The target is a phosphopantetheine-binding protein from Actinomycetes, or possibly a single domain of it. Its binding site is a strongly acidic surface of helices and loops, with a few hydrophobic side chains among the charges. All structures and outcomes here are computational predictions, not measured by experiment.

Target sequence: MTESIAIDFDTVYTLVRNVLVDLGVDGDEFHADAKFDDLDVDSLDIADLMTAIKKEYGIEIPRNELAGVTVRGFVDRVLGSAA

The starting design is a 92-residue minibinder: SPPSNFSPEERDQIISDFRAELEVKIERAIANPGFLGRILQAALKFARRLKERGFDDLLRRVIEILREFAREYRGYPEVAAVLRRALAEIQN

Computed backbone of the complex, before any changes:
Amino acid sequence: MTESIAIDFDTVYTLVRNVLVDLGVDGDEFHADAKFDDLDVDSLDIADLMTAIKKEYGIEIPRNELAGVTVRGFVDRVLGSAA
Amino acid sequence: SPPSNFSPEERDQIISDFRAELEVKIERAIANPGFLGRILQAALKFARRLKERGFDDLLRRVIEILREFAREYRGYPEVAAVLRRALAEIQN
């Protein structure tokens, strides 16, 4: 049994990637330094992502925290709240 | 129990954010006509997703927004034409 399998950067990053790619985001454009503003995500995609984060980690992140934020920045924000 | 998806407040926010994002795309397309296609893509993707999930109330609100913008931006014929094309495709 690994001590932190549910909550580390790679686990959260993979969840975010899988959710957005399943919603139609181009996986080739998805990387840690990409800004959400540049990934062609719409407000429904964001709502679905926030639902997935809440389901998995029990946290709610305000939608306005995605303005100007990279994927890395968002993942770090999730990690900081899920602890 | 409540629906598994979005509360009324979340639905209002989803539509408000869609309107704001579409307005940004329109303004970019006015500055650079190479962005015209992104207006159409965004509207059709959003509407398709609403149809697939049976969100008829949200879809009606999207249609209203597109009609509003087509009127508001009629001074920019290429933008208005793209918005009217989106409306025609969504309502077929």

On the target, Ser43, Leu44, Asp45, Ala47 and Asp48 lie in a helix, just after a loop carrying Asp40, Val41 and Asp42. Asp37 and Asp38 precede that loop, and another loop contributes Arg63 through Ala67. In the computed complex, the binder faces the site with its first two helices and its N-terminal loop.

Each design is made by editing the current lead, the best design up to that point, and is compared with it.

## Design 1: F46L+L50P+R53Y

Editing binder helix 2 with F46L+L50P+R53Y is strongly disfavored by the calculation. In the starting design, Phe46 rests against the target's Asp42 and Leu44, Leu50 grazes that same leucine, and Arg53 forms a salt bridge with target Asp48. The variant cannot be placed reliably on the target. Proline may disrupt the helix, and tyrosine cannot replace the arginine's charge, but the effects cannot be separated.

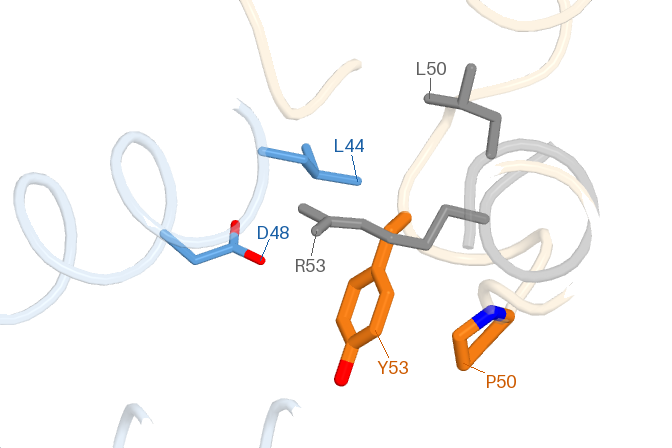
R53Y and L50P laid onto the earlier pose near target Leu44 and Asp48, with old side chains in gray, new ones in orange and target residues in blue. Dashes in these pictures mark polar contacts in a single prediction; the text counts only contacts that most of the models share.

## Design 2: F18L

With F18L, in helix 1, predicted binding is reduced. Both phenylalanine and leucine only brush the target's Ser43, and binder Gln13 even gains contact with target Arg63, so the contacts do not explain the loss. Perhaps the larger ring helps support the binder's own fold.

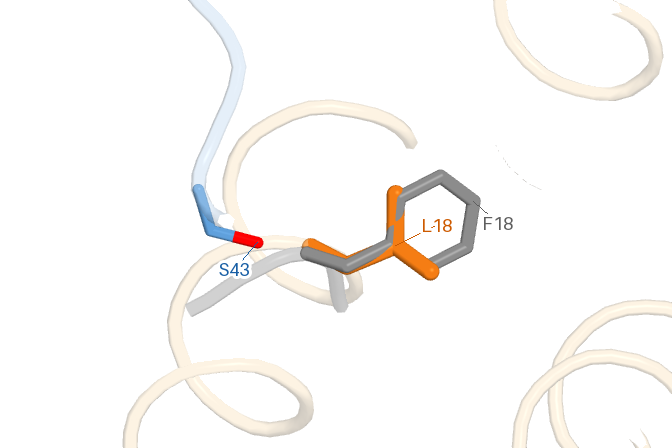
F18L beside the target's Ser43.

## Design 3: K25R+R53N

With K25R+R53N, the modelled interface deteriorates sharply. Lys25, in binder helix 1, originally just reaches the target's Asp40, while Arg53 in helix 2 pairs with target Asp48. After the edits, no dependable binding arrangement emerges. Since K25R preserves the charge, the short, neutral asparagine is the likelier cause, though neither edit is tested alone.

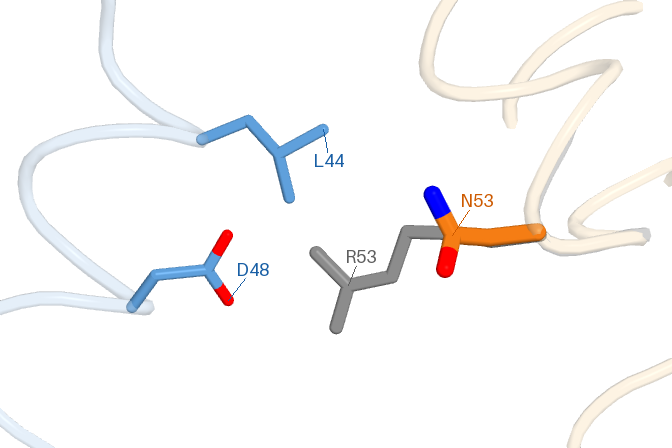
R53N laid onto the earlier pose, with target Leu44 and Asp48.

## Design 4: I14T+F18Y+R53L

I14T+F18Y+R53L makes the modelled interaction weaker. In binder helix 1, Thr14 keeps the isoleucine's backbone hydrogen bond to target Ser43. It trades packing on the target's Ala47 for Ser43 and Leu44, and adds a hydrogen bond to target Arg63. Binder Tyr18 remains at the fringe of the interface.

In helix 2, Leu53 loses the salt bridge to target Asp48 and only skims target Leu44, against which binder Leu50 now settles. The lost charge pair may outweigh these gains.

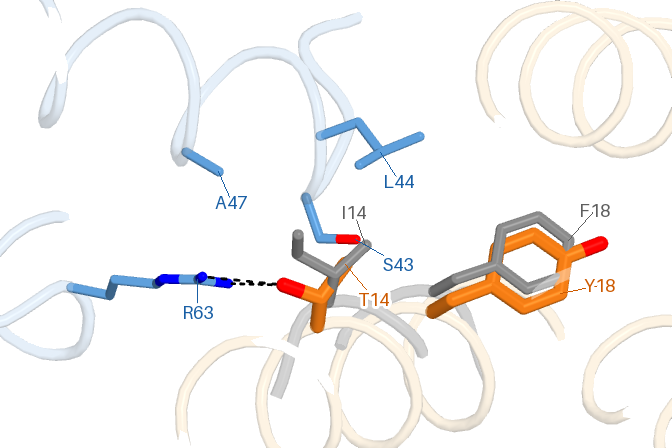
I14T and F18Y with target Ser43, Leu44, Ala47 and Arg63.

## Design 5: I14H+R49Y+L50M

After I14H+R49Y+L50M, predicted binding is greatly reduced. In the current lead, Ile14 of helix 1 meets the target's Ser43 and Ala47. In helix 2, Arg49 lies across target Leu44 and forms salt bridges with Asp45 and Asp48, while the binder's Leu50 makes only glancing contact. The variant's position is too uncertain to assign new contacts. Removing a positive charge from this acidic patch is one plausible cause. The starting design remains the current lead.

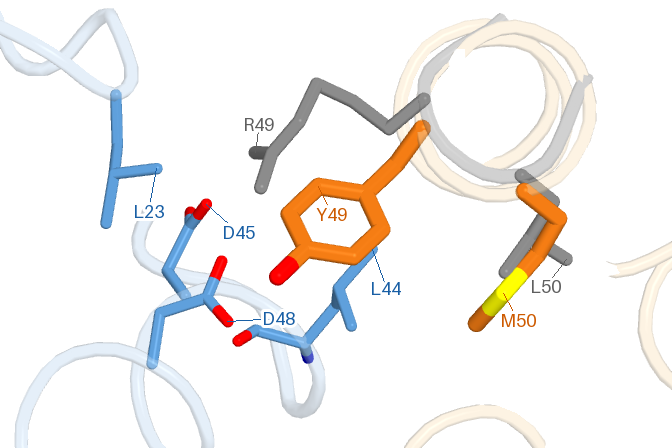
R49Y and L50M laid onto the earlier pose, near target Leu23, Leu44, Asp45 and Asp48.

## Design 6: V24R

V24R, in helix 1, improves the modelled interface. Valine has no consistent contact with the target, whereas arginine forms a salt bridge with the target's Asp37 and leans on its Ala67. A long, positive side chain apparently reaches an acidic group that valine cannot use. This design becomes the current lead, and V24R is carried forward.

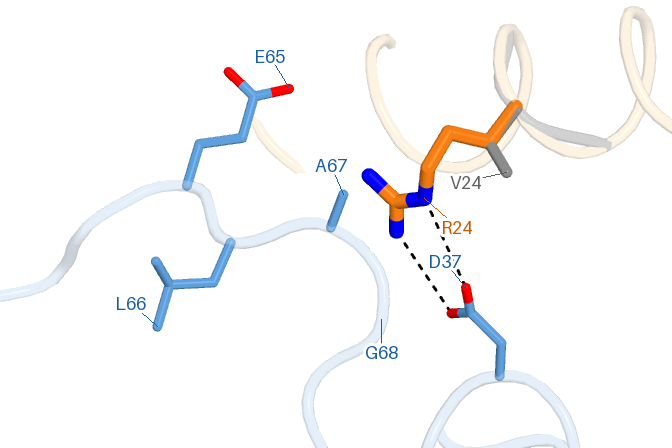
V24R, with the old binder laid onto the new pose, near target Asp37, Glu65, Leu66 and Ala67.

## Design 7: R28Y+K45D

R28Y+K45D leaves the modelled interaction much weaker. Arg28, in binder helix 1, pairs with target Asp38, and the tyrosine replacing it finds no lasting partner. Lys45, in binder helix 2, forms salt bridges with the target's Asp42 and Asp45 and a hydrogen bond to the backbone of its Asp40. Aspartate instead puts a negative charge next to target Asp42.

The binder also shifts, and its Arg24 comes off target Ala67. Lost attraction and new repulsion probably both contribute.

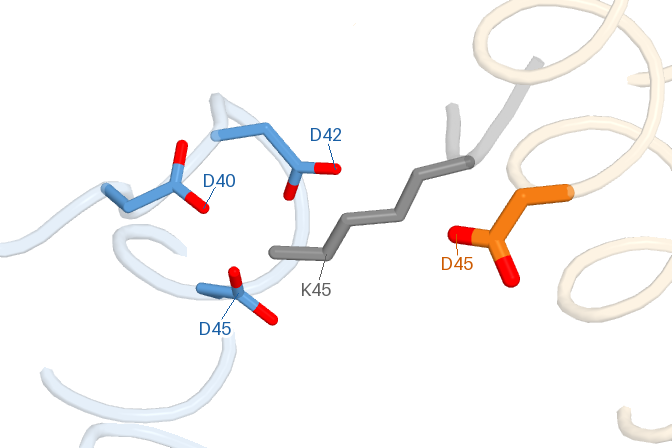
K45D among target Asp40, Asp42 and Asp45.

## Design 8: F46P

F46P, in helix 2, is heavily disfavored by the calculation. The phenylalanine ring covers the target's Asp42 and Leu44, which proline scarcely reaches. Binder Leu50 picks up packing on target Leu44, but binder Arg24 loses its contact with target Ala67. Proline likely costs both contact surface and helix stability, since it lacks the backbone NH that helical hydrogen bonding needs.

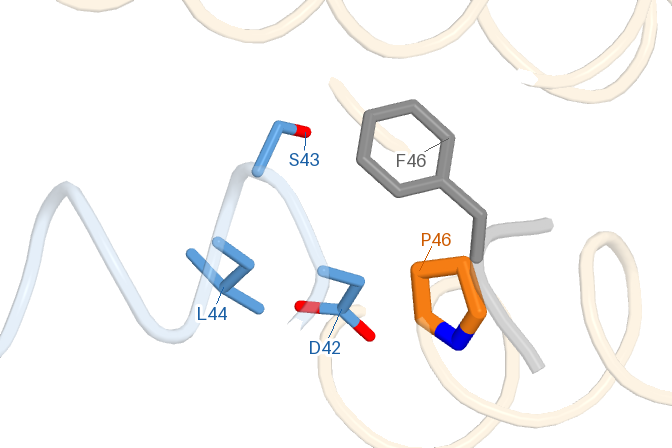
F46P facing target Asp42, Ser43 and Leu44.

## Design 9: R49Y

With R49Y alone, predicted binding is sharply reduced. The helix 2 arginine packs against target Leu44 while pairing with Asp45 and Asp48, and the tyrosine variant has no well-defined place on the target. Arginine seems to suit this spot because it offers both a hydrocarbon stem for the leucine and a charged tip for the aspartates. This edit could also account for much of the loss in design 5.

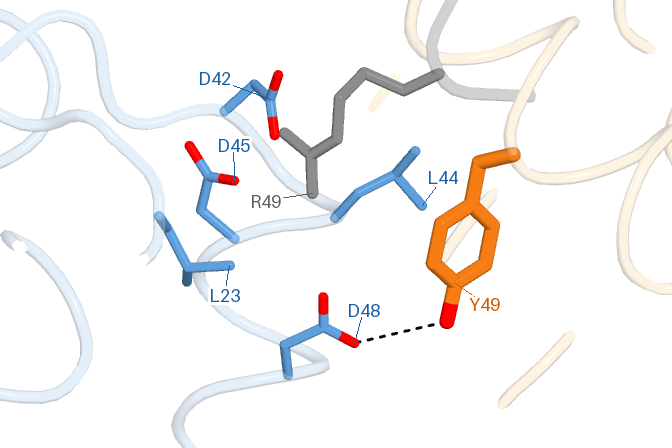
R49Y with target Leu23, Asp42, Leu44, Asp45 and Asp48.

## Design 10: F6L

F6L changes the binder's N-terminal loop, and the modelled interface deteriorates badly. Phenylalanine sits against the target's Leu44 and Ala47, while leucine holds no stable contact. Binder Arg24 also slips off target Ala67. Hydrophobic character alone seems insufficient here, perhaps because leucine lacks the reach and flat face of a ring.

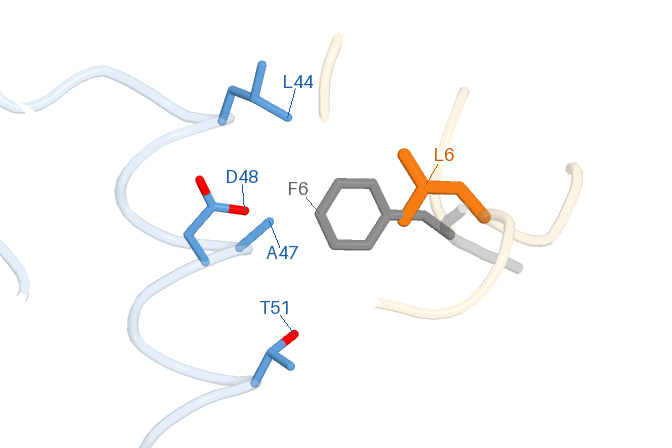
F6L near target Leu44, Ala47, Asp48 and Thr51.

## Design 11: F6Y+F18W

F6Y+F18W is favored by the calculation. In the binder's loop, Tyr6 keeps the ring against target Ala47 and adds hydrogen bonds to the target's Asp48 and Thr51 side chains and to the backbone of its Ala47 and Asp48. Trp18, in binder helix 1, touches target Ser43 as lightly as phenylalanine does.

The contacts point to the tyrosine hydroxyl as the useful addition, but a contribution from tryptophan cannot be excluded. Both edits join the current lead.

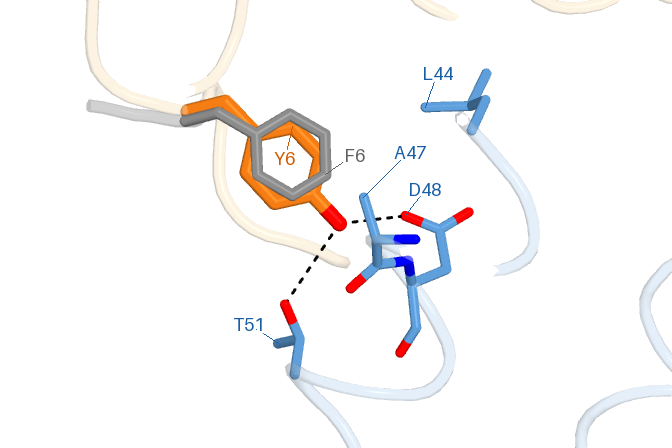
F6Y near target Leu44, Ala47, Asp48 and Thr51.

## Design 12: E21Q

With E21Q, in helix 1, the modelled interaction gets stronger. Glutamate lies against the target's Asp42, bringing like charges together. Glutamine keeps that packing and adds hydrogen bonds to the target backbone at Val41 and Ser43, while binder Lys25 gains a salt bridge with target Asp40. The amide has nearly the same shape as the acid, but it can donate hydrogen bonds and probably relieves repulsion. E21Q is kept.

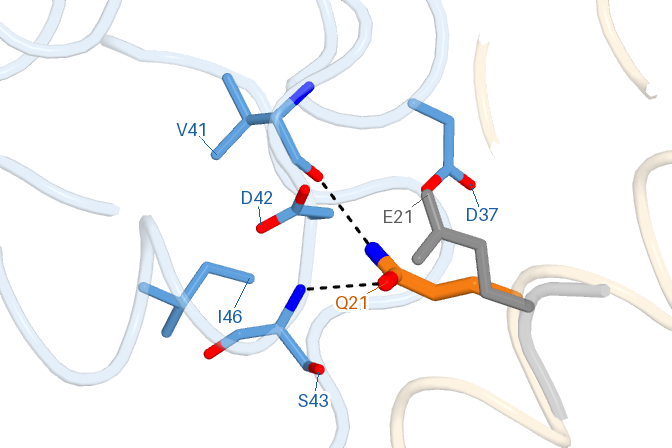
E21Q with target Asp37, Val41, Asp42 and Ser43.

## Design 13: D17T+Q21Y+F46R

D17T+Q21Y+F46R is strongly disfavored by the calculation. In binder helix 1, Thr17 gives up the aspartate's salt bridge to target Arg63 and meets Asp37 instead. Tyr21 abandons the glutamine's bonds to the target backbone, lying along the target's Asp38, Leu39 and Asp40 and hydrogen bonding to its Glu29. In helix 2, Arg46 replaces the ring's packing with salt bridges to target Asp40 and Asp42.

These contacts look reasonable individually, but they belong to a different binding arrangement, which apparently cannot make up for the one lost.

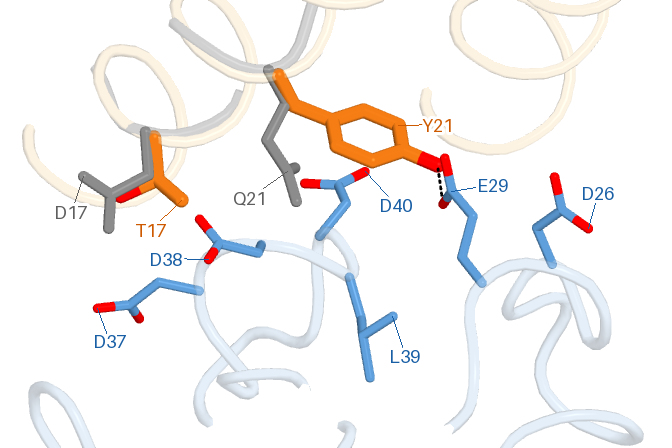
Q21Y and D17T, with the old binder laid onto the new pose, near target Glu29, Asp37, Asp38, Leu39 and Asp40.

## Design 14: F69Y

F69Y leaves predicted binding essentially unchanged. The position is in binder helix 3, where neither ring makes regular contact with the target, so the added hydroxyl presumably has nothing to offer the interface. The current lead keeps its phenylalanine.

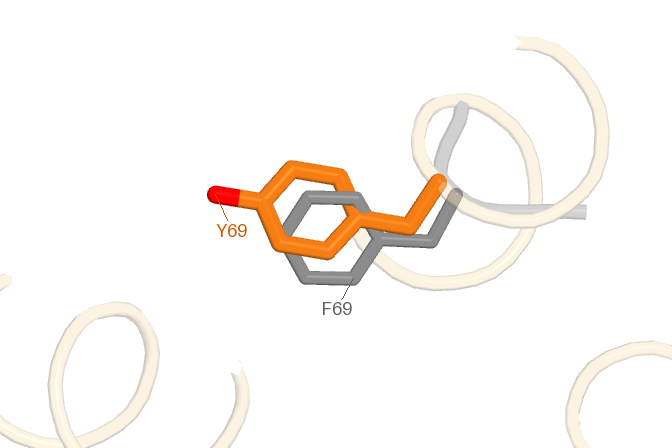
F69Y, with no target residue close enough to be drawn.

## Design 15: D17L+K25H+Q41K

With D17L+K25H+Q41K, predicted binding is improved. In binder helix 1, Leu17 drops the salt bridge to target Arg63 and sits loosely by the target's Ser43 and Asn64 through Leu66. His25 exchanges the lysine's salt bridge with target Asp40 for packing on Asp37. In helix 2, where Gln41 has no regular partner, Lys41 takes over target Asp40 with both packing and a salt bridge.

The neighbors adjust too. Binder Arg38 pairs with target Asp38 and bonds to the Asp37 backbone. Binder Gln21 gains a hydrogen bond to target Asp37 while releasing Asp42 and Ser43. The more positive binder may simply match this acidic stretch better, although no single edit can take the credit. All three are carried forward.

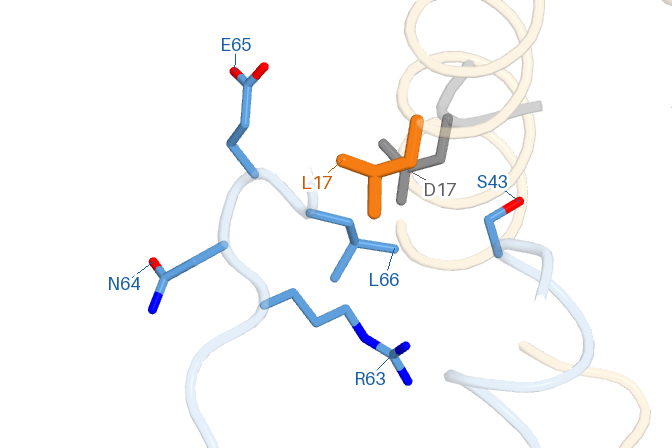
D17L with target Ser43, Arg63, Asn64, Glu65 and Leu66.

## Design 16: F46L

F46L, in helix 2, makes the modelled interaction far weaker. Leucine retains the packing on target Leu44 but not on Asp42. The binder's Lys45 and Arg49 gain contacts with that aspartate, and its Arg53 with target Leu44. However, binder Tyr6 loses its hydrogen bonds to the target's Thr51 and backbone. Together with F46P, this suggests that the ring helps seat the wider interface. Phe46 stays.

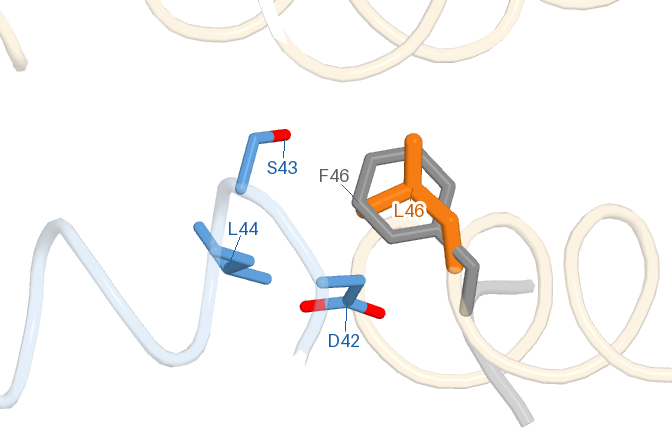
F46L facing target Asp42, Ser43 and Leu44.

## What this target wants

The best overall is design 15, which the calculation strongly favors over the start and whose interface is confidently predicted. It carries F6Y+D17L+F18W+E21Q+V24R+K25H+Q41K.

Final sequence: SPPSNYSPEERDQIISLWRAQLERHIERAIANPGFLGRILKAALKFARRLKERGFDDLLRRVIEILREFAREYRGYPEVAAVLRRALAEIQN

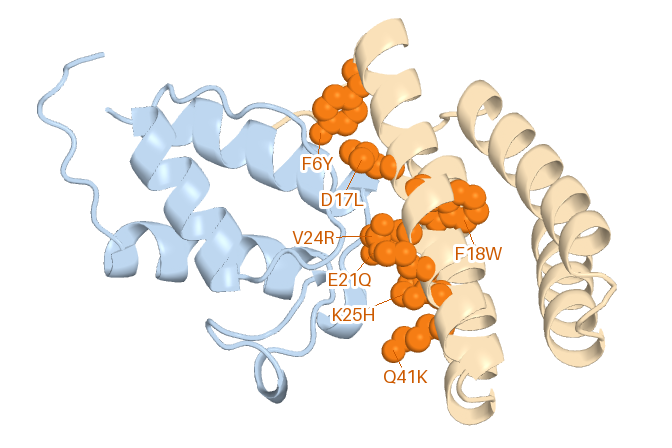
The whole final complex, with the target in pale blue, the binder in pale orange and side chains that differ from the start as orange spheres.

The predictions favor long, positive side chains facing the target's acids. On binder helix 2, Lys45, Arg49 and Arg53 cover the target's Asp42, Asp45 and Asp48, while Arg38 and Lys41 meet target Asp38 and Asp40. On helix 1, Arg24 pairs with target Asp37 and Glu65, and Arg28 with target Asp38. Of these, only binder Arg24 and Arg49 are supported by single edits.

Around the target's Leu44 and Ala47, the predictions favor aromatic rings: phenylalanine at binder position 46 and a ring at position 6, where tyrosine adds hydrogen bonds. Binder Ile14 completes this packing. Position 21 does better with a neutral amide than an acid, and position 18 appears to prefer a large aromatic despite making little contact.

The calculations argue against replacing those rings with leucine, putting proline into helix 2, removing its positive charges or placing an acid beside target Asp42. Added positive charge is favored where it recruits an unused position and leaves the aromatic packing intact.